# Mutating an antibody Fv against a RelE/ParE family toxin

The surface this antibody Fv covers is mostly helical, with a stretch rich in lysine and arginine running into an acidic one, bordered by aromatic side chains and parts of nearby strands and loops. It belongs to a RelE/ParE family toxin from a type II toxin-antitoxin system of Bacillota. All structures and binding changes described here are computed predictions, not laboratory measurements.

Target sequence: MLFVIEYYTENGICPVFDFIKDQSPKEQAKILREIDLLEEFGLSLGLPHIKKIQGYEDLWELRIKHSSNNFRIFYFCYTGGRFVLLHGIRKTTGKTPSKDLKIADKRRIKYLERSD

Starting Fv: VH: EVQLVESGGGLVQPGGSLRLSCAASGFTLSNKLINWVRQAPGKGLEWVGEIISVGYSITTHYAESVKGRFTISRDDSKNSLYLQMNSLKTEDTAVYYCARLSSFGGVDPDTDEQSKPWGQGTTVTVSS VL: DIVMTQTPLSLSVTPGQPASISCKSSQSLDPNGGNIGLNWVLQKPGQSPQRLIYEVSNRFSGVPDRFSGSGSGTDFTLKISRVEAEDVGVYYCMQLDLPTTFGQGTKLEIK

A model of the two together, with the target as the first chain:
């Protein structure tokens, strides 16, 4: 199955690229490896790699762990086998802050409005 | 089709230089981790180095055996990577591959092909 | 650097019989849990390496289900439940933490 990874961009800024660039080289490599797997396998990748976010229409997280650091990249499934990467965080607790989920969801809505 | 193709190998004398190319098709290099791996005749696989690309941000790492002599670079206008090899030694004689080691190769839409191998590689021979 | 040690280095198997290859790392690949970048590749005679297993136990598309991977910590195993003639070649484990390192290879032959 061929999928497409798209990085959400707004006004020339790509938040997920900026997020990845802030990490160490080993962390960047691991994040990029997991994105490659999402590109190849899509949603069949399953747990522990991906999880659907409850309480949102079509919001998912890609889960990356490196040493004691936990990373999440929030994305959604657009038409044509396209995954749009919206927002990245380094988790410091076991629960994702609602602020970050709202940021991801707002970007998803903006993407859909621009693509319609 | 999604692929990486190596080229630029040849015969070179010890102390010489050679530049290998790794041409990408079906994807862009700006968000990829690509490895160079080599295999000396009759020997196992040896990691040479990697390039981590996040947009225009590039980080490279090299095996100790090639550090200071080999340099990986990216040319977006040709959607290609290069391995610049300087001060070549006879022990650098190998087939050189560029590959995405975590995935790729199985993204080929041709369903008659099973697990797709790495590219054919390009052969470097360092000999007097 | 993490050293990857494969055993055996050579294996001769009657068709239809199982095969097992061990790969041991010089340090744990999962010190705090998470995704373990431990992969297996096969190099068939005269061919380039091809992928088999990613992240310890997951088969790439098109890899037969007779191949299975397992392990954790420092000990990893590739098993072939019923060896076929097309399985001949050299099997490498590799770990993807920086820097990437490979096992020495295990040559599988048919008796």
């Amino acid at each position: 199955m061929l999928f497409v990874i798209e990085y959400y961009t707004e006004n020339g800024i790509c938040p997920v690229f900026d997020f990845i660039k802030d990490q160490s080289p080993k962390e960047q490599a691991k994040i990029l490896r997991e994105i490659d797997l999402l590109e190849e396998f899509g949603l069949s990748l399953g747990l522990p790699h991906i999880k659907k976010i409850q309480g949102y229409e079509d919001l998912w997280e890609l889960r990356i762990k490196h040493s004691s650091n936990n990373f999440r990249i929030f994305y959604f499934c657009y038409t044509g086998g396209r995954f749009v990467l919206l927002h990245g965080i380094r988790k410091t607790t076991g629960k994702t802050p609602s602020k970050d989920l709202k940021i991801a969801d707002k970007r998803r809505i903006k993407y859909l409005e621009r693509s319609d | 089709e999604v692929q990486l193709v190596e080229s630029g190998g040849g015969l070179v004398q010890p102390g010489g230089s050679l530049r290998l190319s790794c041409a990408a098709s079906g994807f862009t290099l700006s968000n990829k981790l690509i490895n160079w791996v080599r295999q000396a005749p009759g020997k196992g696989l040896e990691w040479v180095g990697e390039i981590i690309s996040v947009g225009y941000s590039i980080t490279t790492h090299y095996a100790e055996s090639v550090k200071g002599r080999f340099t990986i670079s990216r040319d977006d206008s040709k959607n290609s990577l290069y391995l610049q090899m300087n001060s070549l030694k006879t022990e650098d004689t190998a087939v050189y591959y560029c590959a995405r080691l975590s995935s790729f190769g199985g993204v080929d839409p041709d369903t008659d092909e099973q697990s797709k191998p790495w590219g054919q590689g390009t052969t470097v021979t360092v000999s007097s | 650097d993490i050293v990857m040690t494969q055993t055996p280095l050579s294996l001769s198997v009657t068709p239809g019989q199982p095969a097992s290859i061990s790969c041991k790392s010089s340090q744990s690949l999962d010190p705090n849990g998470g995704n373990i970048g431990l992969n297996w590749v096969l190099q068939k005679p005269g061919q380039s390496p091809q992928r088999l297993i990613y992240e310890v136990s997951n088969r790439f598309s098109g890899v037969p289900d007779r191949f299975s991977g397992s392990g954790s910590g420092t000990d990893f195993t590739l098993k072939i439940s019923r060896v076929e003639a097309e399985d001949v070649g050299v099997y490498y484990c590799m770990q993807l933490d920086l820097p990437t390192t490979f096992g020495q290879g295990t040559k599988l032959e048919i008796k």

Numbering is sequential along each chain. Antibody residues carry HC (heavy chain) or LC (light chain), and residues without a prefix belong to the toxin. Each mutant is made from, and compared with, the parent, meaning the best design so far.

## HC F104E

HC F104E, in CDR-H3, is predicted to weaken binding greatly. In the parent, the backbone of this phenylalanine hydrogen-bonds to E40. The mutant cannot be placed reliably on the toxin, so its contacts are unknown, but repulsion between the new carboxylate and the acidic D36, E39 and E40 is a likely cause. The parent stays.

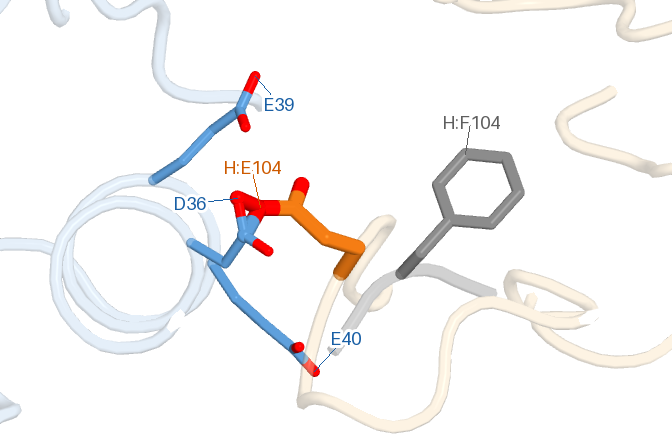
HC F104E near D36, E39 and E40, with the old side chain in gray, the new one in orange and toxin residues in blue. Here and below, any dashes link polar atoms that lie close in one sampled model; only those that persist from model to model count as bonds in the text.

## HC S103I

One position earlier, HC S103I comes out level with the parent in the prediction. Serine rests against D36, while isoleucine reaches E40 as well. Elsewhere, LC N35 gains a hydrogen bond to E34 and LC E55 meets L37. A larger, nonpolar side chain apparently fits here, but the added contacts bring no net benefit, and the mutation is not kept.

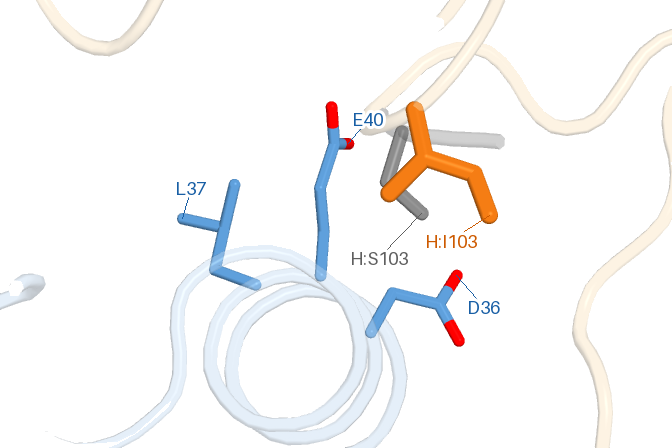
HC S103I beside toxin residues D36, L37 and E40.

## HC S102R

The calculation strongly disfavors HC S102R, also in CDR-H3. The parent's serine lies against R33 and hydrogen-bonds to D36, whereas the mutant yields no trustworthy complex. Arginine might seem a good partner for D36, but it probably lacks room and would bring positive charge close to R33. Serine is retained.

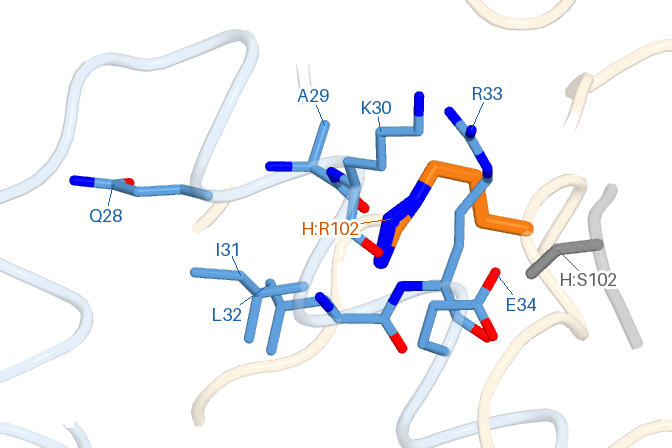
HC S102R laid onto the parent's pose, with toxin residues Q28 through E34.

## HC F104G

Removing the CDR-H3 aromatic ring with HC F104G is predicted to boost binding. The backbone hydrogen bond to E40 survives, since it needs no side chain. HC S103 gains a hydrogen bond to E40, LC N32 meets S68, and LC D97 trades its packing against K26 for a hydrogen bond to H66.

Glycine plausibly lets the loop settle against the helix, without the bulk of phenylalanine or the charge of glutamate. This mutant becomes the parent.

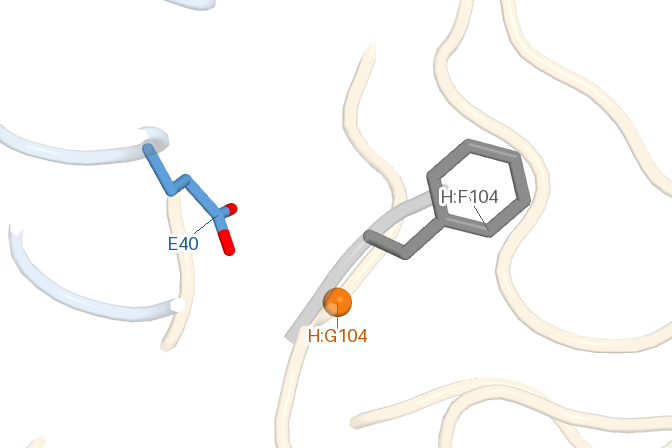
HC F104G next to toxin residue E40.

## HC N31Q

In CDR-H1, HC N31Q comes out behind in the prediction. Both amides sit against Y7 and F17, so the extra methylene finds no new partner. HC K32 gains salt bridges to D36 and E39, but HC G104 loses its backbone hydrogen bond to E40. These mixed changes do not clearly explain the result. Asparagine stays.

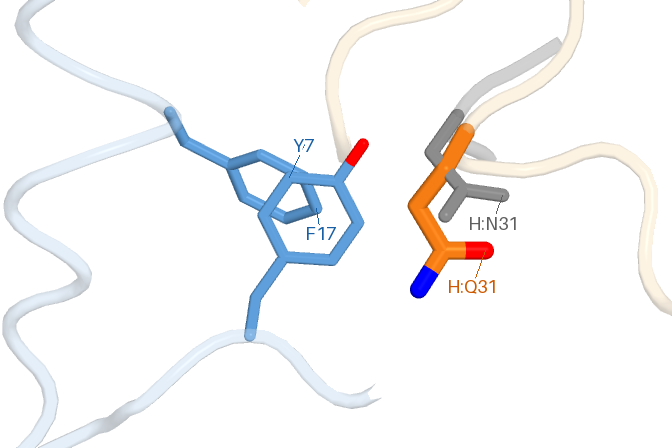
HC N31Q against the toxin's Y7 and F17.

## LC G37E

The predicted effect of LC G37E, in CDR-L1, is positive. Glycine makes no consistent contact with the toxin, while glutamate lies along K30 and R33 and forms salt bridges with them. Nearby, the hydrogen bond between LC N35 and K30 switches from backbone to side chain.

The new carboxylate is also close to E34, but attraction to the basic residues seems to outweigh that repulsion. LC G37E joins HC F104G in the parent.

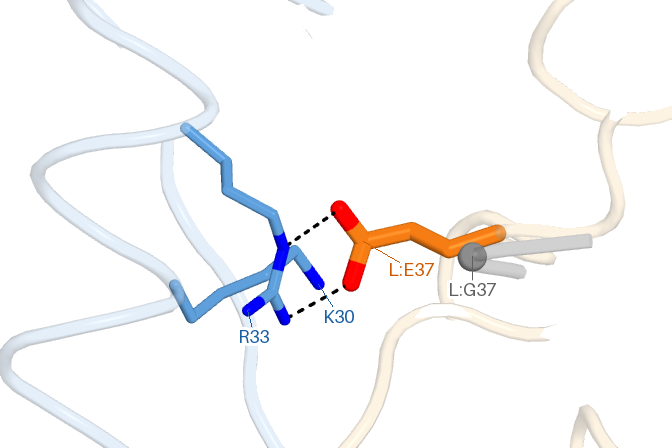
LC G37E with toxin residues K30 and R33.

## HC V54I

HC V54I, in CDR-H2, leaves predicted binding essentially unchanged. Valine already nestles against F17, I20 and K21. Isoleucine keeps these partners and adds Q28, while HC I52 gains contact with A29 and HC V2 loses contact with L2. Either branched hydrophobic residue appears to suit this patch, and the parent keeps valine.

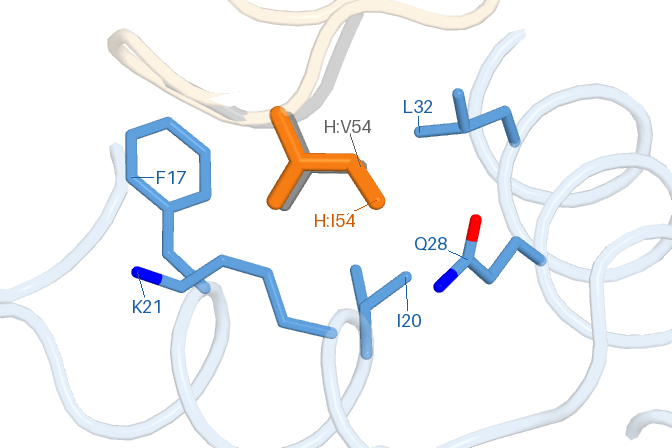
HC V54I among toxin residues F17, I20, K21, Q28 and L32.

## HC S103D

Back in CDR-H3, HC S103D is predicted to diminish binding sharply. Like isoleucine before it, aspartate extends the serine's contact with D36 to include E40, but it also sets a negative charge beside that glutamate. Because the uncharged isoleucine is tolerated, albeit in an earlier parent, charge is a likelier culprit than size. The mutation is dropped.

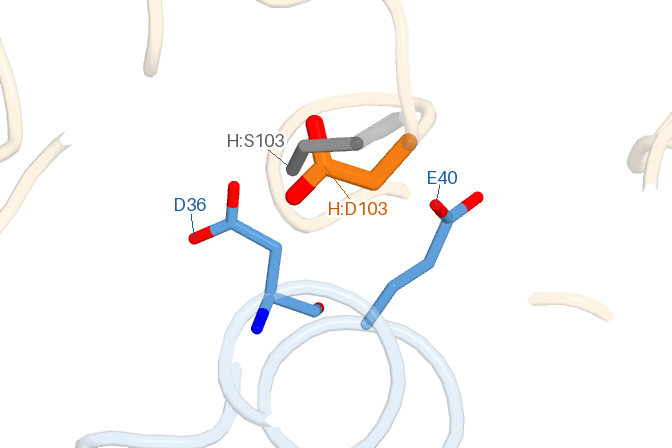
HC S103D beside the toxin's D36 and E40.

## LC E37Q

LC E37Q, which swaps the CDR-L1 carboxylate for an amide, is disfavored by the calculation. Glutamine still lies against K30 and R33, but the salt bridges give way to a hydrogen bond with R33. Hydrogen bonds from HC G104 to E40, LC N35 to K30 and LC D97 to H66 also disappear, though LC S61 gains one to E40.

Since the side chains are nearly the same shape, the comparison suggests that the charge itself matters. Glutamate remains.

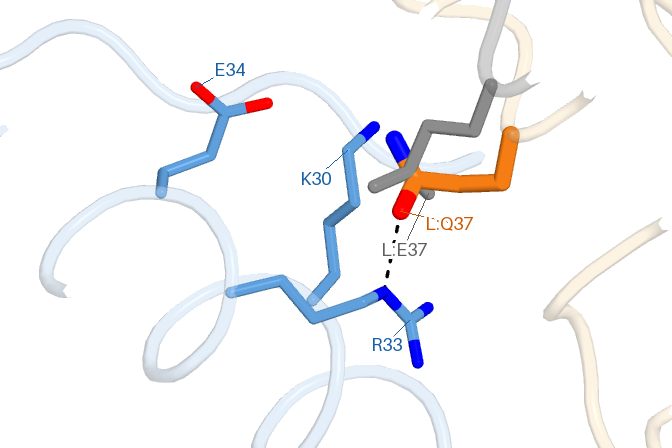
LC E37Q with toxin residues K30, R33 and E34.

## LC D97E

The predicted effect of LC D97E, in CDR-L3, is neutral. Either acid forms a salt bridge with K26 and a hydrogen bond with H66. HC T59 gains contact with P25, while LC L98 loses its backbone hydrogen bond to K26. With the charge preserved, the extra length seems to matter little, and the parent is unchanged.

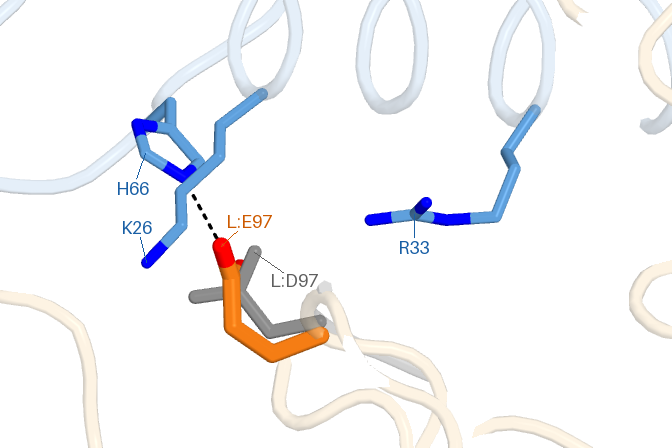
LC D97E near toxin residues K26, R33 and H66.

## HC G55F

Adding a ring to CDR-H2 with HC G55F is predicted to weaken binding. Glycine only grazes F17, whereas phenylalanine presses against Y7, C14 and F17, and HC S57 also reaches F17. However, HC N31 loses F17, HC V54 loses K21 and HC V2 loses L2. The ring may win its contacts by displacing neighbors that are already well seated. Glycine is kept.

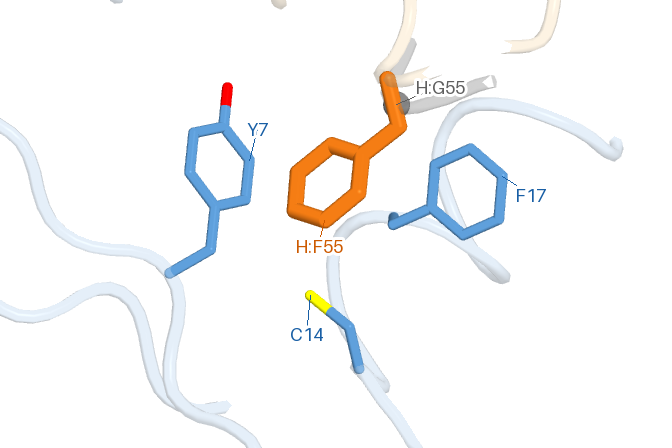
HC G55F against toxin residues Y7, C14 and F17.

## LC L98I

The calculation neither favors nor disfavors LC L98I, in CDR-L3. Both isomers touch K26 and hydrogen-bond to it through the backbone. Elsewhere, HC T59 replaces HC H61 against P25, and HC I52 meets A29. Moving the side chain's branch point appears unimportant, so leucine stays.

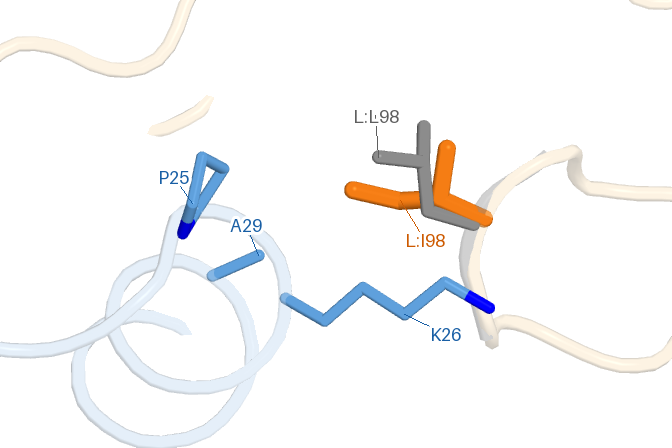
LC L98I beside toxin residues P25, K26 and A29.

## LC L98A

Trimming the same residue with LC L98A also comes out about even in the prediction. Alanine gives up the packing against K26 but holds the backbone hydrogen bond. HC I52 and HC T59 gain contacts with A29 and P25, respectively, while the links from HC V2 to L2, HC G104 to E40 and LC D97 to K26 are lost.

Taken with the isoleucine mutant, this suggests that the position works mainly through its backbone. The mutation is not carried forward.

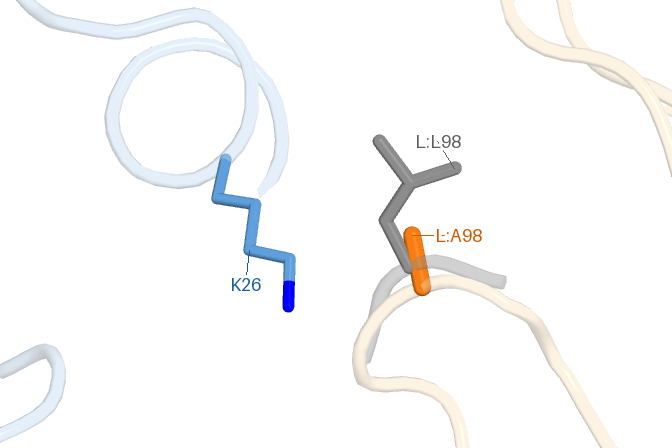
LC L98A next to the toxin's K26.

## HC R100G

HC R100G, at the start of CDR-H3, comes out far behind in the prediction. Arginine forms salt bridges with D36 and E39, and glycine has no lasting contact to offer in their place. HC S102 also loses its hydrogen bond to D36. HC K32 picks up a salt bridge to D36, but this apparently cannot replace an arginine positioned to engage both acids. The parent stands.

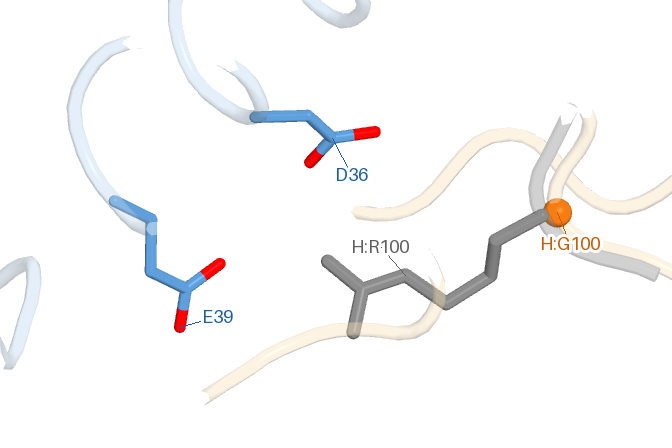
HC R100G with toxin residues D36 and E39.

## HC S103G

Further along the loop, HC S103G is predicted to strengthen binding. Where serine rests on D36, glycine only brushes D36, L37 and E40, and the new bonds form around it. HC G104 and HC V107 gain backbone-to-backbone hydrogen bonds with D36 and L2, respectively, and HC S102 shifts its hydrogen bond from D36 to the backbone of R33.

Glycine can adopt backbone angles that are costly for serine, isoleucine or aspartate, which may let the loop's main chain fit the toxin more closely. This mutant becomes the parent.

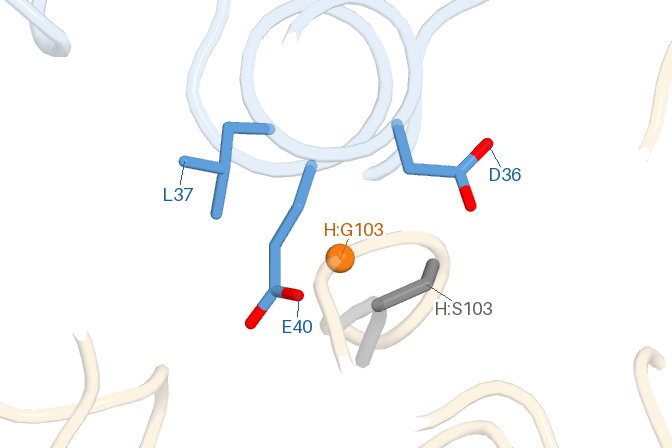
HC S103G near toxin residues D36, L37 and E40.

## HC P109M

HC P109M, later in CDR-H3, has no appreciable predicted effect. Proline touches M1, and methionine extends that contact to F3 and G81. The wider contact may be offset by the cost of exchanging a rigid residue for a flexible one. Proline is retained.

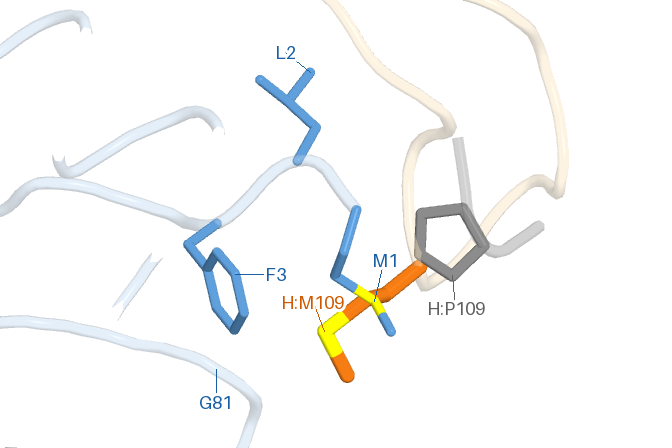
HC P109M among toxin residues M1, L2, F3 and G81.

## The design with HC S103G, HC F104G and LC G37E

The best design of the series carries these three mutations. It comes out far ahead of the starting Fv in the prediction, and its interface is modelled with confidence.

Final Fv: VH: EVQLVESGGGLVQPGGSLRLSCAASGFTLSNKLINWVRQAPGKGLEWVGEIISVGYSITTHYAESVKGRFTISRDDSKNSLYLQMNSLKTEDTAVYYCARLSGGGGVDPDTDEQSKPWGQGTTVTVSS VL: DIVMTQTPLSLSVTPGQPASISCKSSQSLDPNGGNIELNWVLQKPGQSPQRLIYEVSNRFSGVPDRFSGSGSGTDFTLKISRVEAEDVGVYYCMQLDLPTTFGQGTKLEIK

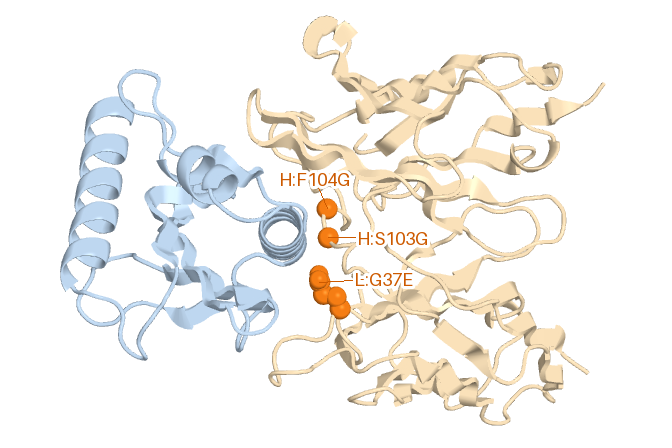
The final complex, with the toxin in pale blue, the Fv in pale orange, and HC S103G, HC F104G and LC G37E as orange spheres.

## What this target wants from a binder

The predictions favor charges matched to each part of the helical surface. The acidic end calls for arginine at HC 100, facing D36 and E39, with LC R51 pairing with E40. The basic end calls for acids: glutamate at LC 37 for K30 and R33, and aspartate or glutamate at LC 97 for K26.

Where CDR-H3 crosses the helix, the calculation prefers serine at HC 102 and glycines at HC 103 and HC 104, an arrangement rich in backbone hydrogen bonds. Near F17, it accepts valine or isoleucine at HC 54 and prefers asparagine to glutamine at HC 31. LC 98 and HC 109 tolerate the substitutions tried.

The predictions argue against acids at HC 103 or HC 104, arginine at HC 102, phenylalanine at HC 55, and removing the charge at HC 100 or LC 37. On this surface they favor complementary charge and a close backbone fit over larger side chains that merely touch more of the toxin.